Shaping a nanobody against a bacterial histidine kinase

A largely helical protein surface that mixes charged side chains with leucines poses a chemical problem: a binder must cover the greasy parts without leaving the neighbouring charges stripped of water and unpaired. The target here was such a surface on a bacterial histidine kinase, possibly a single domain of it, and the binder was a nanobody. All structures were computed, and every effect described reflects a model's assessment of the predicted interface, with nothing measured.

Target sequence: MTFQELQPKVTELLSQGGISRDEKLKNLCGLLSDTISHYDWVGFYFADHETRTLHLGPYVGAETDHTVIPFGKGICGQVAESNANFVVPDVKAQDNYIACSLTVKSEIVVPLFVHGKNIGQIDIDSHVLDPFTKEDETFLEFVNQEVAKLF

Starting nanobody: QVQLVESGGGLVQAGGSLRLSCAASGRTDSIYYMGWFRQAQGKEREFVATINWKTGRTYYTNSVKGRFTISRDDATNTVYLQMNSLKPEDTAIYYCAAKVSKSGFLFYKPEEYDYWGQGTQVTVSS

Predicted structure:
């Protein structure tokens, strides 16, 4: 399935009635991880600008202890400050990396903007090296645009 | 072509337990998801639980979380639904369903599933 074919499924999932926003986001993480073979961990972090920390939201994949990440720390913390996509082809090449698991090889983080404000991010870990392309970035920007409508 | 046969339904008192089974036969190597839906009298068929056959990842509707457990046996191509702490509101015909395609799947929607069993009645008395 192409990213363009997956887009309407994302929109429909997020319009589901009778469930909370967090449930929609967890189901979205499941859809992405189940459909896209190199999306081994999919989750959201939400920014607290008063404390300058990211807080783990809905996710699928291996359990993690990184429930609170300071701004500037690790790949996710850097995106909270830069407001820009961060594509990491090889996590071992990053000096400022918070290791979640020995099986994680690569990561992409795309910031989530609501009315121009960075309120968080989608975070994708992969067990393969260099799997993320511009098409992944474009798709995840679309996902976050749809997620933003829930705020 | 996949055939699904449910078993294990019946009458049970509130607070009791039942275990449903769904055996798959035919071209079972193509199964991507197997799960359970239920239909109470006068209501539409609703999602209960499903399991991704490749990853083992499970999904539940909120009203059954903590009470129902979906599991699988790869050797027999069978999915189980362990139903604990049953309530009268759980009374329904329970249907097994299978998805054989990987093509952008909304696991909670019955129209996304390709094959269905004939159903098994679960009745929970107060």

Residues are numbered sequentially along each chain, without an antibody numbering scheme, and all mutations are in the nanobody. At the start, its Y32 and Y33 in CDR1 and its N52, R57 and Y59 in CDR2 gathered around the target's D34. In CDR3, L106, F107 and Y108 lay against the target's helices, while K109 and E112 paired with target E12 and K9. Each mutant was built on and compared with the working design, the best one up to that point.

The first mutant, R57Y with L106Q, was predicted to diminish binding. R57 had formed a salt bridge with target D34 and rested on target V60, while L106 had nestled among target K9, E12 and L13. The mutant could not be placed reliably, so its contacts were unknown. Losing the positive charge or making the leucine polar could each have been responsible.

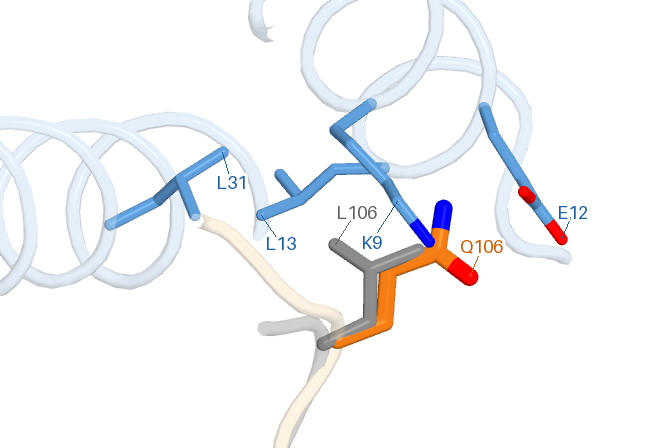
L106Q near target K9, E12, L13 and L31, overlaid on the earlier pose, with the old side chain gray, the new one orange and target residues blue. Each close-up shows one of several predicted models, with close polar atoms joined by dashes; only those that persist from model to model count as bonds in the text.

F107P together with Y108W was expected to hurt. These CDR3 rings had lain against target N27 and Q16, respectively, and no dependable pose emerged after their replacement. Proline removes an aromatic face and constrains the backbone, which made it a plausible cause, although this pair alone could not show that.

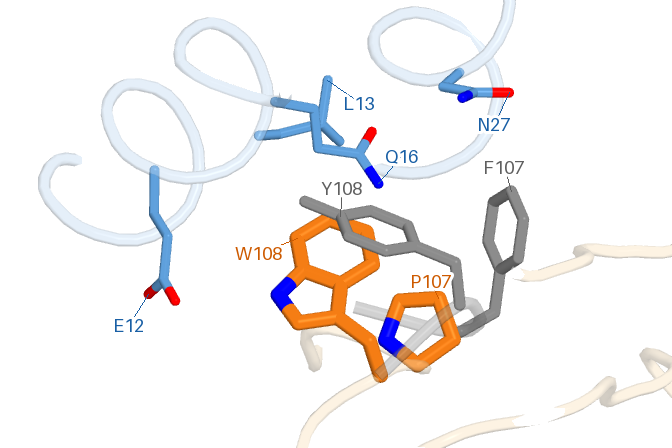
Y108W and F107P beside target E12, L13, Q16 and N27.

Combining Y32F with Y108W was predicted to boost binding greatly. In CDR1, F32 gave up the tyrosine's hydrogen bond to the backbone of target D34 and leaned on that residue instead. W108 kept the contact with target Q16 and also reached L13, suggesting that the larger ring covered more nonpolar surface. Neither mutation was isolated, but tryptophan was evidently acceptable, casting more suspicion on the earlier proline. This became the working design.

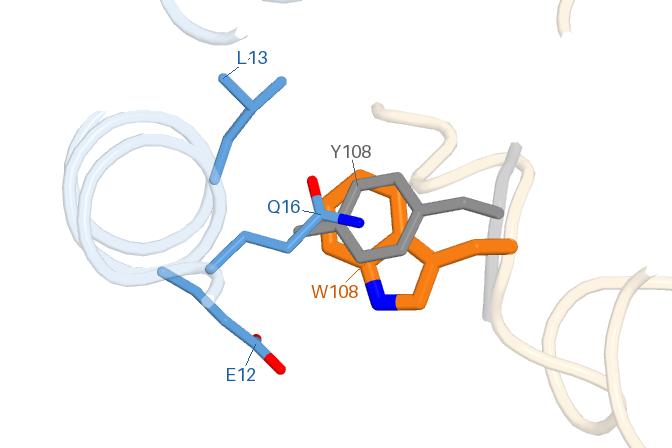
Y108W with target E12, L13 and Q16.

Y33F and S103V were expected to hurt when made together. The nanobody's F33 still touched target D34 but lacked the hydroxyl that had hydrogen-bonded to it. In CDR3, V103 settled against target M1, which serine had only grazed. That added contact may have been too little to offset a nonpolar ring left beside a carboxylate, or the valine may itself have been unwelcome.

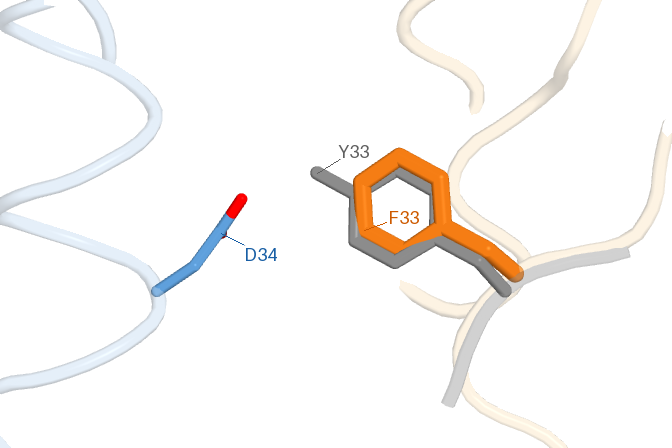
Y33F next to target D34.

A steep fall in binding was predicted for L106R with F107H. The leucine had fitted against target K9, E12 and L13, and the phenylalanine against N27; the mutant had no trustworthy placement. Arginine might seem a good partner for E12, but it would also approach the positive K9, and both mutations made this stretch of CDR3 more polar.

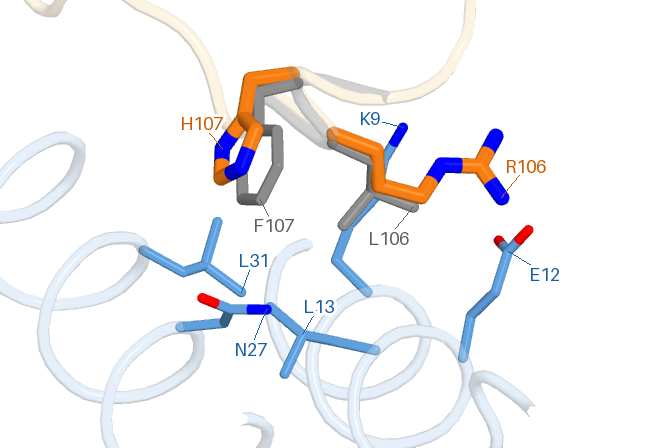
L106R and F107H overlaid on the earlier pose, with target K9, E12, L13, N27 and L31.

T55S in CDR2 and S101G in CDR3 were together expected to help. Neither position touched the target consistently before or after, so the contacts did not explain the gain. Glycine may have let CDR3 bend more comfortably, though that was conjecture. Both mutations entered the working design.

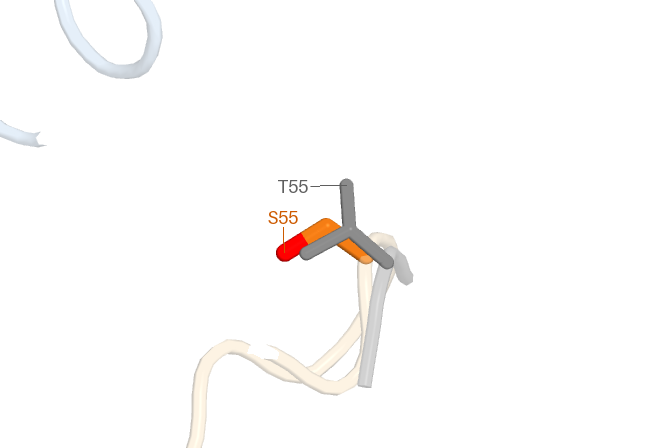
T55S, with no target residue near enough to be drawn.

The mutant carrying F32N and W108Q was predicted to diminish binding sharply. Small amides replaced the rings that had rested on target D34 and on target L13 and Q16, and the model found no convincing arrangement. Glutamine can form hydrogen bonds, but it would probably cover a leucine far less well than tryptophan did.

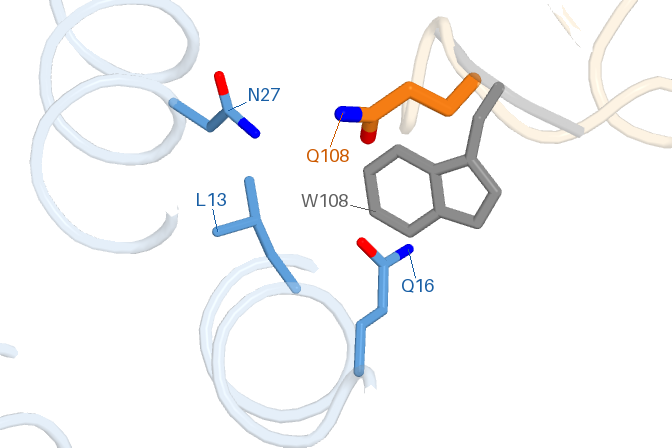
W108Q alongside target L13, Q16 and N27.

With F32K and F105L, binding was predicted to get a boost. K32 made no lasting contact where phenylalanine had touched target D34. In CDR3, F105 had brushed target K9 and L31, and L105 brushed only L31. The gains appeared elsewhere: the nanobody's N52 lay against target D34, Y59 hydrogen-bonded to it, and K102 formed a salt bridge with target E5. The loops may have resettled, and position 32 clearly did not require a ring. The working design took both mutations.

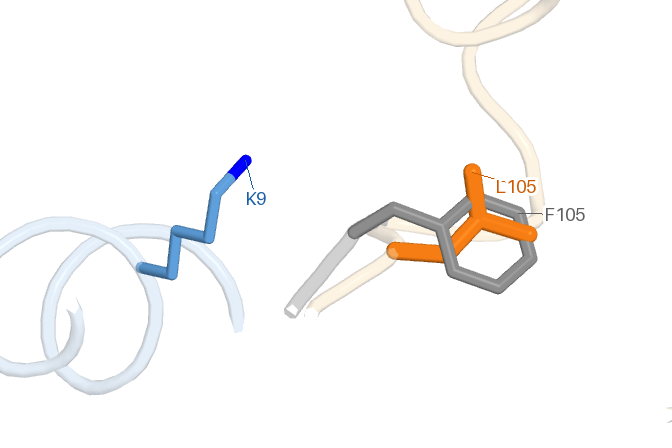
F105L near target K9.

S103D paired with L106M was expected to hurt badly. S103 had only skimmed target M1, D34 and T35, whereas L106 had sat firmly against K9, E12 and L13. No reliable pose remained. An aspartate close to D34 might have been repelled, and flexible methionine might have fitted less well than branched leucine.

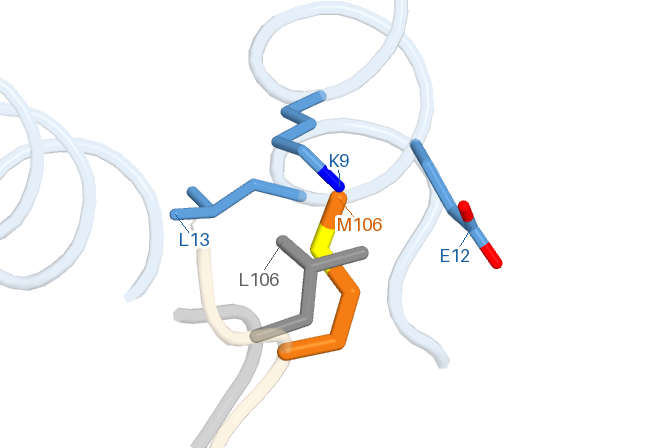
L106M with target K9, E12 and L13.

For F107Y with W108Q, the prediction was greatly diminished binding. The original rings had covered target N27, L13 and Q16, and the mutant's position was uncertain. W108Q had now appeared in two heavy losses with different partners, which pointed toward a need for the large ring, without clearing the hydroxyl added at 107.

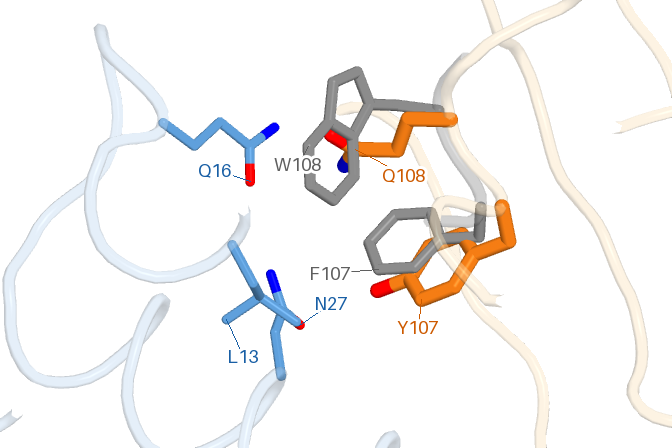
W108Q and F107Y overlaid on the earlier pose, near target L13, Q16 and N27.

Y33L and R57L were jointly expected to hurt a great deal. The nanobody's Y33 had hydrogen-bonded to target D34 and R57 had paired with its charge; with leucines there, the complex could not be modelled with confidence. Leucine might still suit target V60, but it offers a carboxylate nothing in exchange for displaced water.

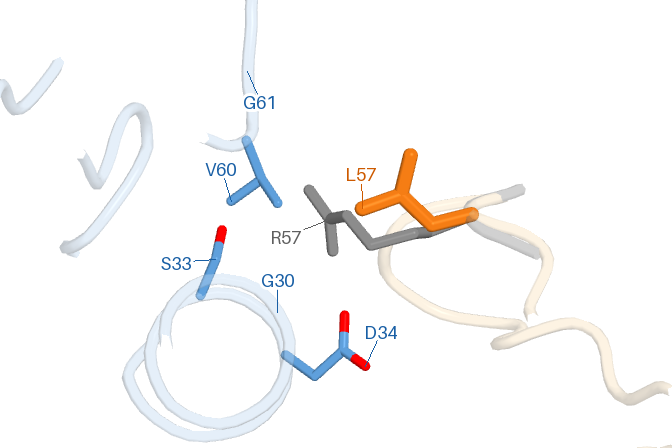
R57L overlaid on the earlier pose, with target G30, S33, D34, V60 and G61.

Introducing R57F and L106W was predicted to diminish binding severely. Again no credible pose was found. Phenylalanine could not reproduce the arginine's salt bridge to target D34, and tryptophan may have been too bulky for the leucine's place among target K9, E12 and L13.

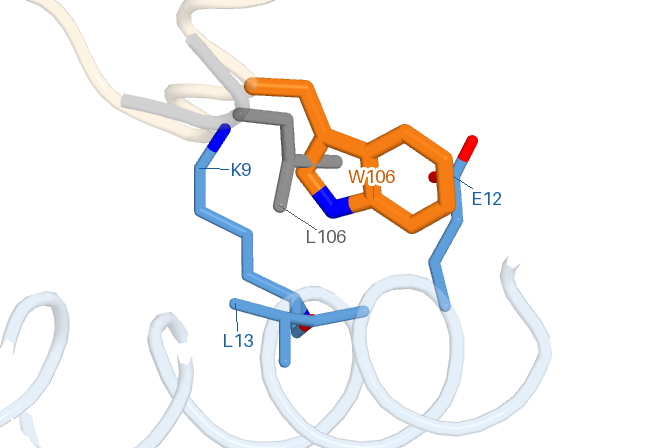
L106W overlaid on the earlier pose, beside target K9, E12 and L13.

S55R with G104N was expected to hurt considerably. S55 had made only glancing contact with target D34, while the backbone of G104 in CDR3 had hydrogen-bonded to target K9 and T35. The mutant lacked a dependable placement. A side chain at 104 might have disturbed that close approach, or another arginine might have crowded the groups around D34.

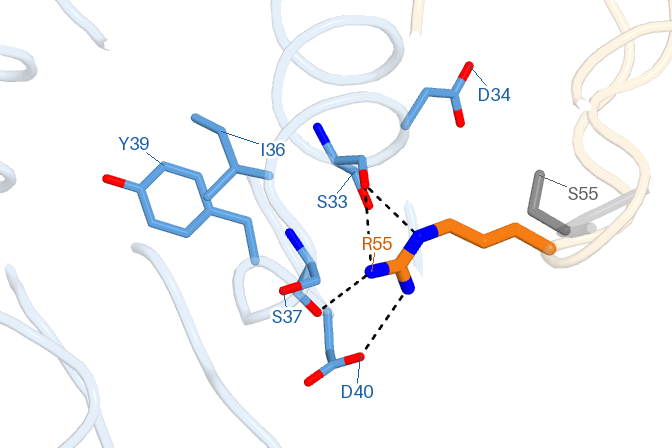
S55R near target S33, D34, I36, S37, Y39 and D40.

Y33A combined with S55T was predicted to boost binding. Alanine gave up the tyrosine's hydrogen bond and packing with target D34, but the restored T55 now supplied both. The tyrosine was therefore dispensable in this setting. Removing its ring may have let CDR2 move closer, which would fit threonine making no such contact earlier and the bulkier F33 and L33 appearing in poorer mutants. This pair was carried into the working design.

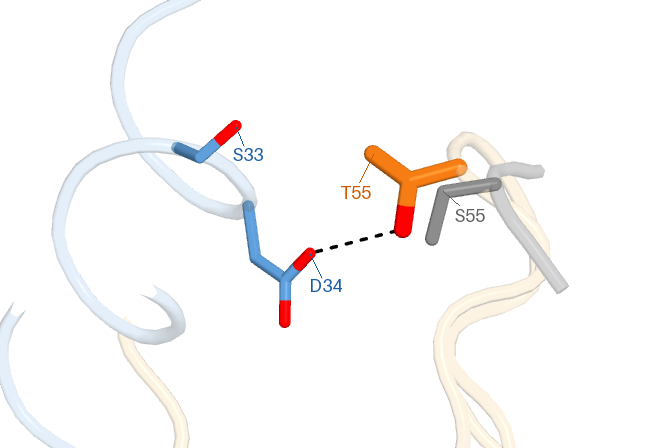
S55T with target S33 and D34.

R57F alongside W108V was expected to hurt greatly. By then R57 hydrogen-bonded to target S33 in addition to engaging D34 and V60, and W108 still spanned target L13 and Q16. No secure pose was obtained. Valine is nonpolar but probably too short to cover that span, and phenylalanine again removed the charge facing D34.

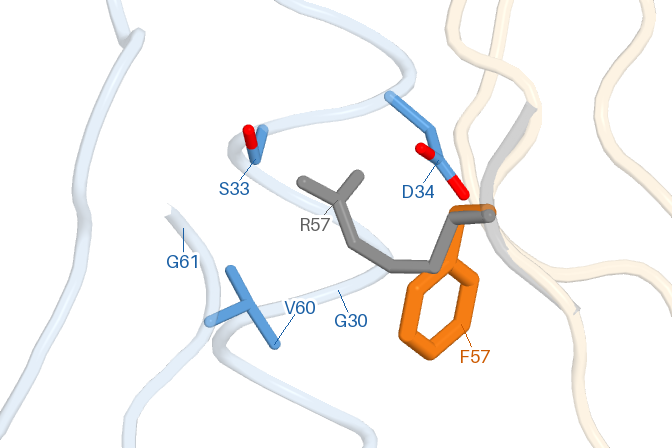
R57F overlaid on the earlier pose, with target G30, S33, D34, V60 and G61.

The best design overall was the one made by Y33A and S55T. It differed from the start by Y32K, Y33A, S101G, F105L and Y108W, had a confidently modelled interface, and was predicted to bind far better.

Final nanobody: QVQLVESGGGLVQAGGSLRLSCAASGRTDSIKAMGWFRQAQGKEREFVATINWKTGRTYYTNSVKGRFTISRDDATNTVYLQMNSLKPEDTAIYYCAAKVGKSGLLFWKPEEYDYWGQGTQVTVSS

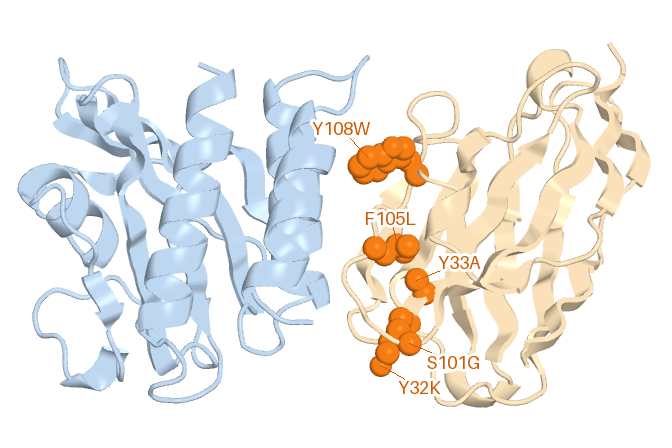
The final complex, with the target pale blue, the nanobody pale orange and the side chains that differ from the start as orange spheres.

For this target, the predictions favored surrounding D34 with polar partners from CDR2: a positive R57 that also reached target S33 and V60, hydroxyls from T55 and Y59, and N52 packed alongside. On the neighbouring helices they favored shaped nonpolar side chains from CDR3, with L106 against target K9, E12 and L13, F107 against N27, and the broad W108 across L13 and Q16. Glycine at 104 offered its backbone to target K9. Complementary charges completed the interface, with the nanobody's K102, K109, E112 and framework K65 meeting target E5, E12, K9 and E23, respectively, and N62 also hydrogen-bonding to E23. The CDR1 rings at 32 and 33 could be spared.

The predictions disfavored mutants that removed the charge at 57, replaced L106 or F107, shrank W108, put aspartate at 103 or added a side chain at 104. Because mutations always came in pairs, these warnings were firmest where losses recurred with different partners, at positions 57, 106, 107 and 108.